Reading a predicted interface: a three-helix minibinder on a STAS/SEC14 domain

The target is a STAS/SEC14 domain-containing protein from Cytophagales, and the binder is a minibinder of 77 residues. Structures and outcomes here are all computed, not measured, so real binding could turn out differently.

Target sequence: MILYQKPYLTIEHDESLSCLIQRWKGFATSDQFREGIKQSVLYFEEKKINKLISDTKDFAVVKKDDTDWVASHATPIMVKNGLKYMAFILPTNVFTQVSVNNFKSKADDILQIQYFDDYSKAIHWLSSL

Starting binder sequence: NEPLSPEQLERFARFYFRLADFVEEFVRAKEGGRDTEREKRKIIAALEEAREAYRGVPEFYASVEASLRWLLRQLAQ

Folding the sequences together gives this model.
Amino acid sequence: MILYQKPYLTIEHDESLSCLIQRWKGFATSDQFREGIKQSVLYFEEKKINKLISDTKDFAVVKKDDTDWVASHATPIMVKNGLKYMAFILPTNVFTQVSVNNFKSKADDILQIQYFDDYSKAIHWLSSL
Amino acid sequence: NEPLSPEQLERFARFYFRLADFVEEFVRAKEGGRDTEREKRKIIAALEEAREAYRGVPEFYASVEASLRWLLRQLAQ
């Protein structure tokens, strides 16, 4: 079920998987990026969701301050509201390495994060939980 | 195939975030109804510079090439 739709972001809820799915596409400003993340936080507060897919395979780069803000502010709120399993879908291994190095999370040790270069692999992992 | 050294990751991170600033300038210009040619040239030049700098590092080169191809498609819209 599509909950939020912009040219640069679609947010879907997969009820059978208890998963929120962010499909990032194209370009977004810092404000647009943070608005989409804030919407995702609201859905974790409203719904029973414990899984997140962040698909950035077809998305432009994200500013450092925005990645820091997600790690230090948004992610902890989602974890407080049930997030346990997070799949990042990134275009290449080098982007994965950069994102891991720059991602800073205040989440406790109950959040499991895995990285994929393919959507089907992410779904397979989340379905096995 | 080999993990990148800390120095290589730092250099790529600086490129990545510099590119993110140029992309923001492009989107703001486009949504403001302004000409975007200067911003497009900055993005393309940065990607071409990175592509050349990473020619000897296959994983980085492939990543930069894919990013350039993808961005050129987006900028053409």
């Amino acid at each position: 079920m599509i909950l939020y739709q912009k040219p640069y972001l679609t947010i879907e809820h997969d009820e059978s998987l208890s998963c929120l799915i962010q499909r990032w596409k194209g370009f977004a400003t810092s404000d647009q990026f943070r608005e989409g993340i804030k919407q995702s936080v609201l859905y974790f507060e409203e719904k029973k969701i414990n899984k997140l897919i962040s698909d950035t395979k077809d998305f432009a780069v994200v500013k450092k301050d925005d990645t820091d803000w997600v790690a230090s502010h948004a992610t902890p709120i989602m974890v407080k509201n049930g997030l346990k399993y997070m799949a990042f879908i990134l275009p290449t291994n080098v982007f994965t390495q950069v994102s891991v190095n720059n991602f800073k999370s205040k989440a406790d040790d109950i959040l499991q994060i895995q990285y994929f270069d393919d959507y089907s692999k992410a779904i397979h992992w989340l379905s096995s939980l | 195939n080999e993990p990148l050294s800390p120095e290589q990751l730092e250099r790529f991170a600086r490129f990545y975030f510099r590119l993110a600033d140029f992309v923001e300038e492009f989107v703001r210009a486009k949504e403001g109804g302004r000409d975007t040619e200067r911003e497009k040239r900055k993005i393309i030049a940065a990607l071409e510079e990175a592509r050349e700098a990473y020619r000897g590092v296959p994983e980085f080169y492939a990543s930069v090439e894919a990013s350039l191809r993808w961005l050129l498609r987006q900028l053409a819209q």

In the starting model, helices 1 and 3 of the binder lie across two neighboring parts of the target. The first is a helix presenting V94, F95, Q97 and V98, met by the binder's L9, F12 and Y16 from helix 1 and by F60 and S67 from helix 3. The second is a set of loops. There, the target's F27 is surrounded by the binder's V23, F26, V27, L71, Q74 and L75, while W70 covers the target's D58, F59 and A60. Polar contacts line the edge: the binder's D21 forms a salt bridge with the target's K63, R28 forms one with D31, and E31 hydrogen-bonds to Q32. Each mutant below was built on the best design at that point, called the current lead.

1. The first mutant carried one substitution, S67A, in helix 3. The serine rested against the target's F95. Versus the current lead, here the starting design, the S67A mutant was probably the stronger binder by prediction, and it became the new lead. The alanine itself made no steady contact, while the binder's E59 gained one with V94 and Y16 lost V98. Removing a polar hydroxyl beside an aromatic ring may have helped, though the contacts alone do not show it.

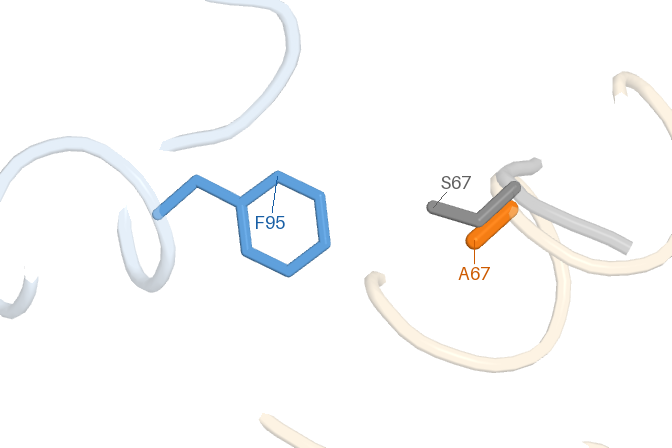
Close-up of S67A beside the target's F95, with the old side chain in gray, the new one in orange and the target's residues in blue. In every panel, a dashed line is a polar contact in that particular model; a bond that most other predictions lack is treated as absent in the text.

2. Next came E24N and L71H together. In helix 1, E24 touched the target's T29, S30 and K63, and its side chain hydrogen-bonded to the backbone of S30. In helix 3, L71 lay against F27. Introduced into the binder, the pair gave a predicted affinity that was greatly improved, and the mutant became the lead. N24 kept T29, K63 and a hydrogen bond to S30, and H71 stayed on F27. Asparagine is polar but uncharged, which may suit this hydrogen-bonding loop; the two substitutions were not separated, so neither can take the credit.

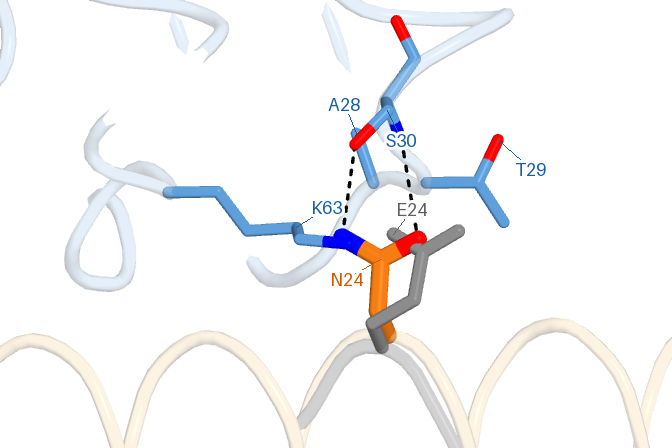
Close-up of E24N with the target's A28, T29, S30 and K63.

3. This mutant combined F12W, L19M and Q74E. F12 sat against the target's V94, F95 and V98, L19 against V61, and Q74 against F27. The trio appeared to impair predicted binding to the target severely, and the lead stayed as it was. The model could not place this binder with confidence, so there are no new contacts to interpret. Tryptophan's extra bulk at position 12 is one possible problem, but any of the three could be responsible.

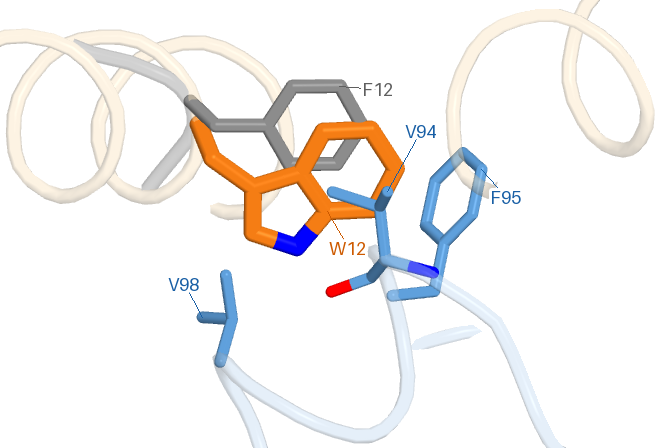
Close-up of F12W, the variant laid onto the earlier design's pose, with the target's V94, F95 and V98.

4. A single substitution followed near the end of helix 1: E31T. The glutamate hydrogen-bonded to the target's Q32. Versus the current lead, the E31T mutant was probably an equally good binder by prediction, and the lead was kept. Threonine made only marginal contact with Q32. The lost hydrogen bond may have been worth little because water can satisfy the same polar groups.

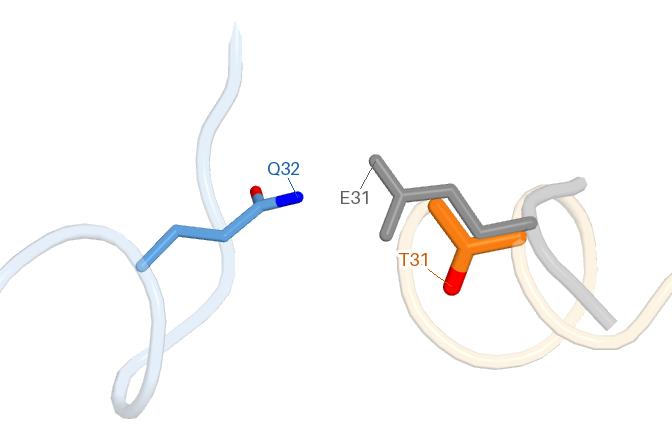
Close-up of E31T with the target's Q32.

5. Y16Q, F17A and A67L were introduced together. Y16 touched the target's V61, F95 and V98 and hydrogen-bonded to S99. F17 lay against K63 and K64, and A67 against F95. Together they gave a predicted affinity that was improved, and this mutant became the lead. Q16 kept only V61 and A17 had no steady contact, but L67 held F95, joined there by the binder's Y54, F60 and V64. Contacts from L4 and L9 to Q97, and from F12 to V94, disappeared. A larger nonpolar side chain at 67 probably suits F95, though the three changes cannot be told apart.

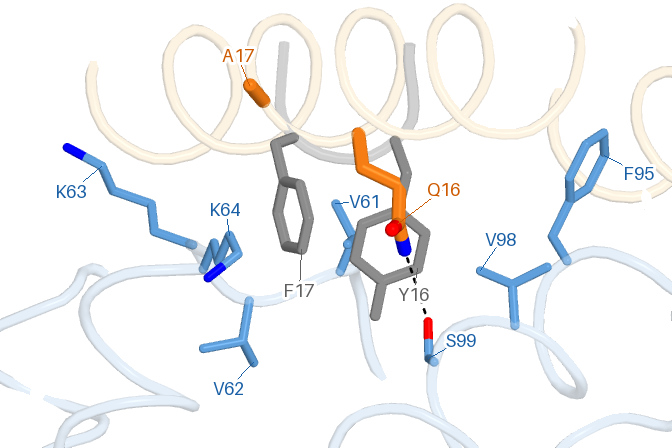
Close-up of Y16Q and F17A with the target's V61, V62, K63, K64, F95, V98 and S99.

6. The next set was A13Q, V27A and Q74M. A13 had no steady contact with the target, V27 touched F27 and T29, and Q74 touched F27. The set appeared to have no effect on predicted binding to the target, and the lead was unchanged. Q13 still made no steady contact, M74 stayed on F27, and A27 touched F27, A28 and T29. All the main contacts at these positions survived, which fits the unchanged result.

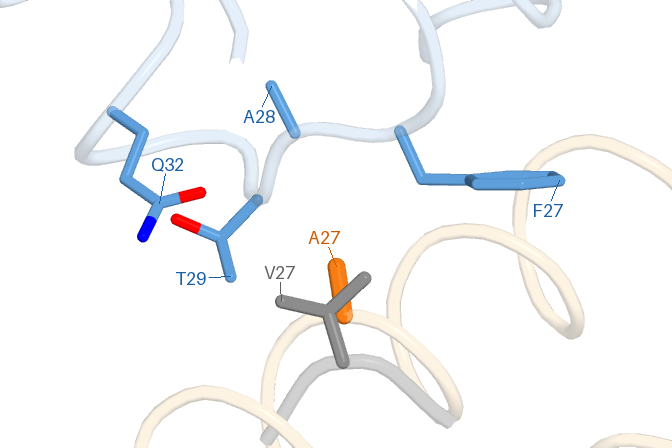
Close-up of V27A with the target's F27, A28, T29 and Q32.

7. Four substitutions came next: E2R, F12M, A20S and V64T. E2 had no steady contact, F12 touched the target's F95 and V98, A20 touched K63, and V64 touched F95. Versus the current lead, this mutant was probably the stronger binder by prediction, and it took over as lead. M12 covered V94 as well as F95 and V98, S20 kept K63, and T64 retained only a slight contact with F95. The backbones of R2 and L4 now both hydrogen-bonded to Q97. Methionine is nonpolar, as that patch is, but nothing here isolates its share.

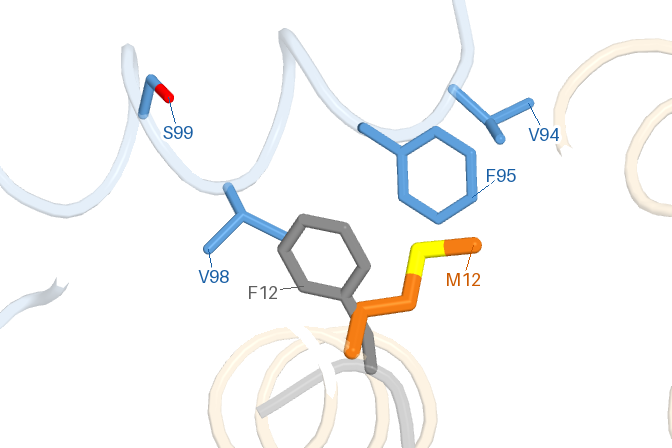
Close-up of F12M with the target's V94, F95, V98 and S99.

8. L9Q, F15V and V23A all fell in helix 1. L9 rested on the target's Q97, V98 and N101, F15 on F95, and V23 on F27. Introduced together, they gave a predicted affinity that was badly compromised, and the lead stayed. No reliable placement emerged. Each change made a nonpolar side chain either smaller or polar, which probably weakened its hold, but the damage cannot be assigned to one of them.

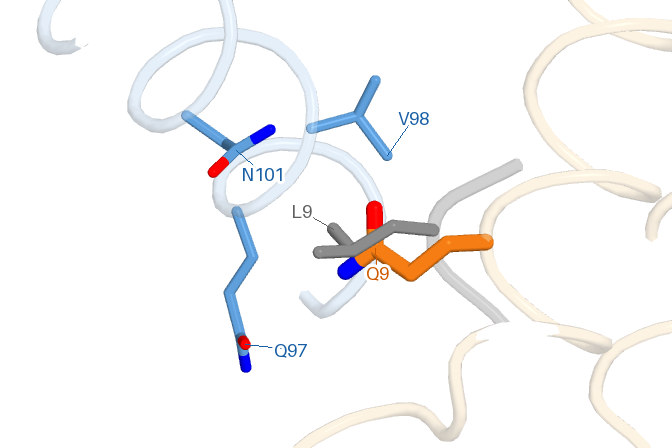
Close-up of L9Q, the variant laid onto the earlier design's pose, with the target's Q97, V98 and N101.

9. Here the substitutions were F15W, A17R and Q74S. F15 touched the target's F95, A17 only grazed K63, and Q74 lay on F27. The combination appeared to impair predicted binding to the target severely, so the lead was retained. W15 lost steady contact, R17 rested against K63, and S74 kept F27. The backbone hydrogen bonds from R2 and L4 to Q97 also vanished. Arginine beside lysine sets two positive charges together, a likely penalty, though the other changes may share the blame.

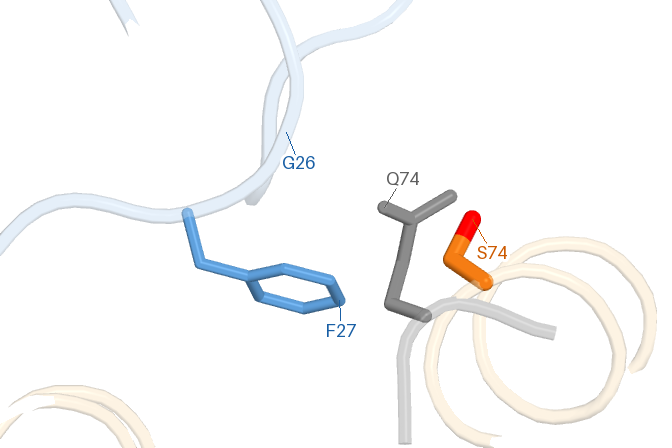
Close-up of Q74S with the target's G26 and F27.

10. Q16H and F26Y were tried as a pair. Q16 touched the target's V61 and V98, and its side chain hydrogen-bonded to the backbone of F95; F26 lay on F27. Versus the current lead, the double mutant was probably an equally good binder by prediction, and the lead did not change. H16 touched V61, F95 and V98 without that hydrogen bond, and Y26 stayed on F27. Both new side chains are aromatic, which may be why the nonpolar contacts held.

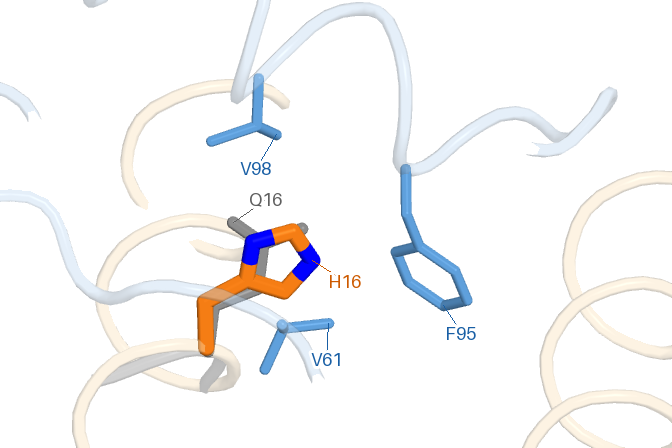
Close-up of Q16H with the target's V61, F95 and V98.

11. F60Y stood alone in helix 3, where the phenylalanine touched the target's V94. Introduced into the binder, F60Y gave a predicted affinity that was conserved, and the lead stayed. Y60 kept V94, and the binder's S63 reached it too, while L9 lost N101. Tyrosine retains the aromatic ring, so the similar contact is unsurprising.

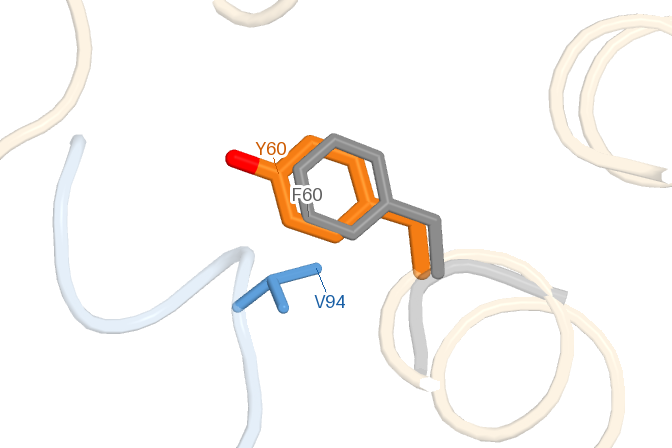
Close-up of F60Y with the target's V94.

12. R2E, M12E and F60I were combined. The backbone of R2 hydrogen-bonded to the target's Q97, M12 covered V94, F95 and V98, and F60 touched V94. The trio appeared to have no effect on predicted binding to the target, and the lead remained. E2 kept only a faint contact with Q97, E12 held just F95, and I60 stayed on V94. The contacts do not explain why a charged residue at 12 carried no visible cost; one of its partners may have compensated.

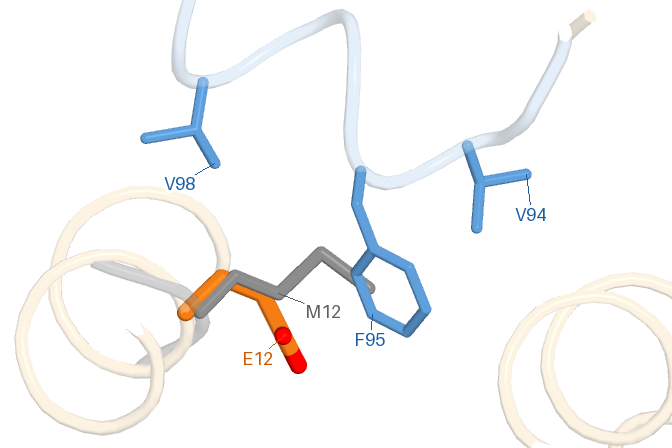
Close-up of M12E with the target's V94, F95 and V98.

13. V27A returned, this time by itself. In the lead, V27 touched the target's F27 and T29. Versus the current lead, the V27A mutant was probably a far weaker binder by prediction, and it was not carried forward. The pose shifted, A27 had no steady contact, and the N-terminal contacts of R2 and L4 with Q97 were lost. Alanine offers less nonpolar surface, a plausible cause. The same substitution had been tolerated in mutant 6, alongside two others and in an earlier lead, so its cost seems to depend on context.

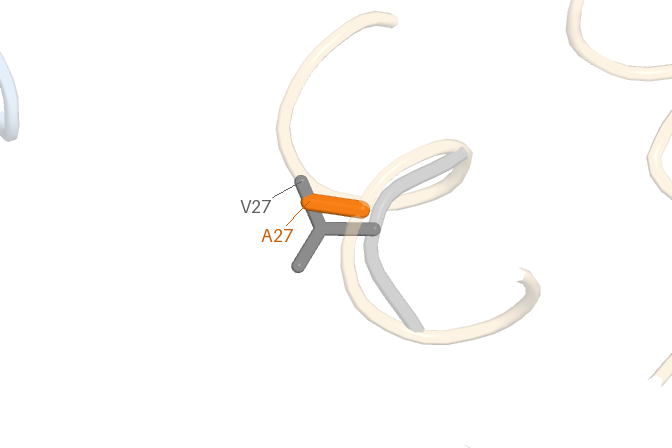
Close-up of V27A, with the old binder laid onto the new pose; no target residue is close enough to be drawn.

14. V27I, E31I and H71Q came together. V27 touched the target's F27 and T29, E31 hydrogen-bonded to Q32, and H71 lay on F27. Introduced into the binder, they gave a predicted affinity that was severely compromised, and the lead held. The modelled placement was unreliable. E31T had been harmless alone, so losing that hydrogen bond is unlikely to be the whole story. Isoleucine's added bulk at 27 may have fitted poorly, but this was not isolated.

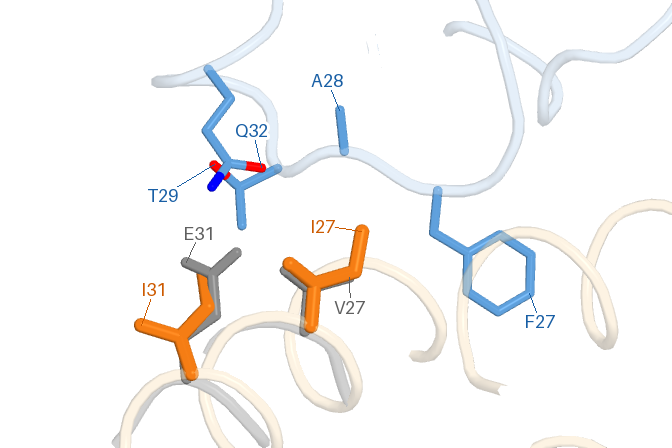
Close-up of V27I and E31I, the variant laid onto the earlier design's pose, with the target's F27, A28, T29 and Q32.

15. This mutant paired N1L with L9Y. N1 made only a glancing contact with the target's T92, while L9 touched Q97, V98 and N101. The pair appeared to have no effect on predicted binding to the target, and the lead stayed. L1 settled against T92 and N93, and Y9 kept V98 and N101 but not Q97. Tyrosine is still largely nonpolar, which may explain why it could stand in for leucine.

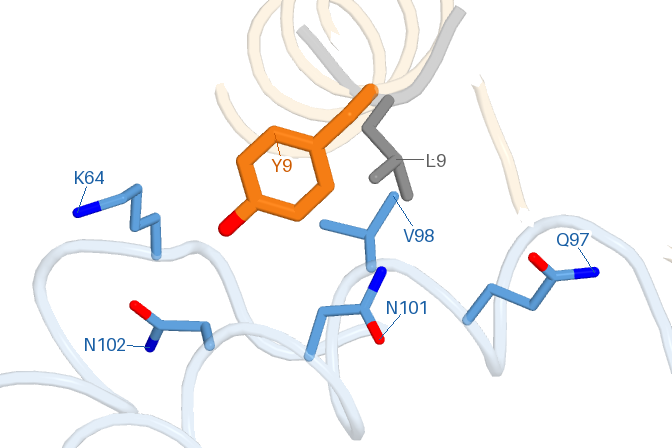
Close-up of L9Y with the target's K64, Q97, V98, N101 and N102.

16. I44V and L75M followed. I44, in helix 2, had no steady contact with the target; L75, in helix 3, rested on F27. Versus the current lead, this mutant was probably a far weaker binder by prediction, and the lead was kept. The model gave no trustworthy placement. Both replacements are nonpolar, like the originals, and the contacts offer no explanation for so large a drop.

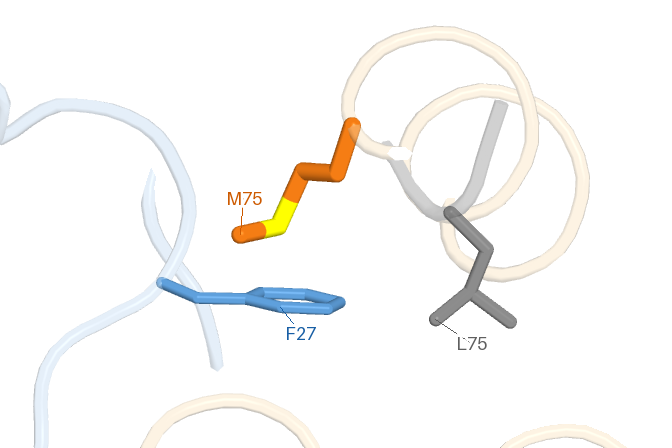
Close-up of L75M, the variant laid onto the earlier design's pose, with the target's F27.

17. L67F and L75R were both in helix 3. L67 touched the target's F95, and L75 touched F27. Introduced together, they gave a predicted affinity that was drastically compromised, and the lead was unchanged. Again the binder could not be placed reliably. A positive charge replacing a nonpolar side chain at F27 is a likely liability, but L67F may have contributed.

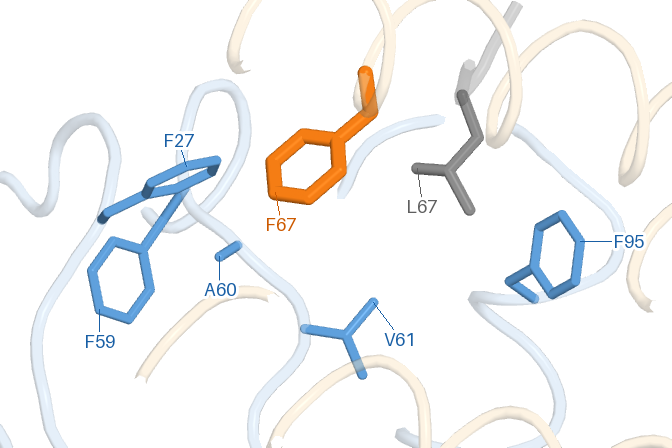
Close-up of L67F, the variant laid onto the earlier design's pose, with the target's F27, F59, A60, V61 and F95.

18. The last mutant carried A13L, D21Y, R28Y and F60N. A13 and R28 made only slight contact with the target's V98 and T29, D21 formed the salt bridge with K63, and F60 touched V94. The set appeared to have no effect on predicted binding to the target, and the lead stood. Y21 kept only a weak contact with K63, but Y28 touched T29 and hydrogen-bonded to D31, L13 reached K64, and N60 stayed on V94. The backbone hydrogen bonds of R2 and L4 to Q97 were lost. These gains and losses may have balanced out.

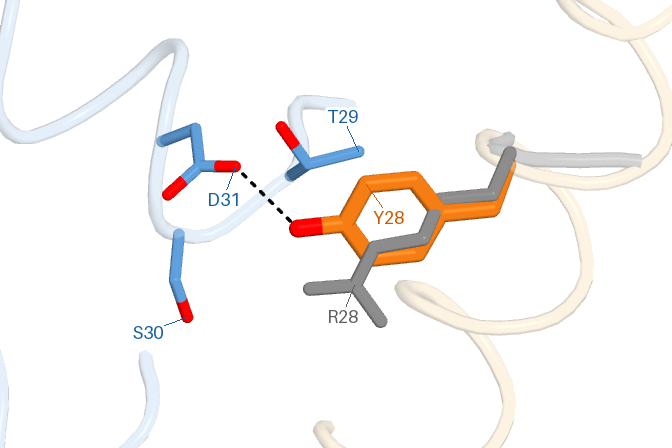
Close-up of R28Y with the target's T29, S30 and D31.

The overall best design was therefore mutant 7, predicted to bind far better than the starting design. It differs from the start by E2R, F12M, Y16Q, F17A, A20S, E24N, V64T, S67L and L71H.

Final binder sequence: NRPLSPEQLERMARFQARLSDFVNEFVRAKEGGRDTEREKRKIIAALEEAREAYRGVPEFYASTEALLRWHLRQLAQ

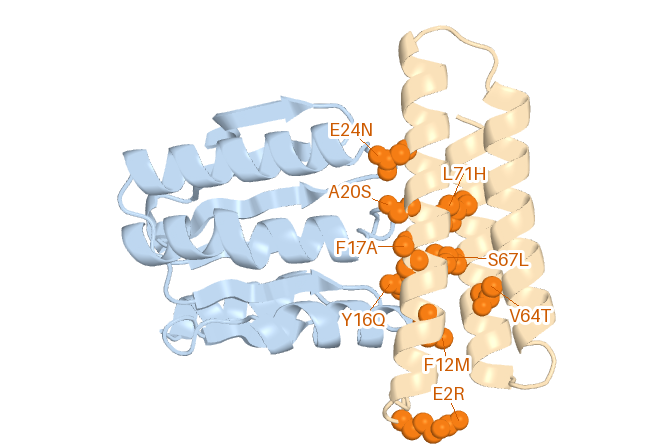
The whole final complex, with the target in pale blue, the binder in pale orange and the side chains that differ from the start as orange spheres.

What does this target want from a binder? Above all, the predictions favor nonpolar side chains facing its two aromatic anchors, F27 and F95. Around F27, the binder's V27 deserves the most care: alanine alone was costly in the final lead, though tolerated earlier in company. L75 is best left as leucine, since both mutants that changed it fell sharply, each with a partner change. V23 is also worth keeping, on weaker evidence.

Around F95, the predictions favor a medium-sized nonpolar residue at 67. Alanine helped on its own, leucine came in with an improved set, and phenylalanine appeared in a poor one. F15 is best kept, as both of its replacements came in failing combinations. Position 9 seems to want a largely nonpolar side chain: leucine or tyrosine, rather than glutamine. Position 12 is less clear, since methionine and even glutamate appeared in sound designs, while tryptophan did not.

At the polar edge, asparagine at 24 suits the T29 and S30 loop, though it arrived together with L71H. Near the target's K63, a small residue at 17 looks safer than arginine. The hydrogen bond from E31 and the salt bridge from D21 look less essential: E31T changed nothing, and D21Y was tolerated within a set. Position 60 is forgiving, accepting phenylalanine, tyrosine, isoleucine or asparagine, the last two only in combinations.

The predictions therefore favor protecting the nonpolar contacts first, avoiding added positive charge near K63 or F27, and treating the outer polar positions as places to explore.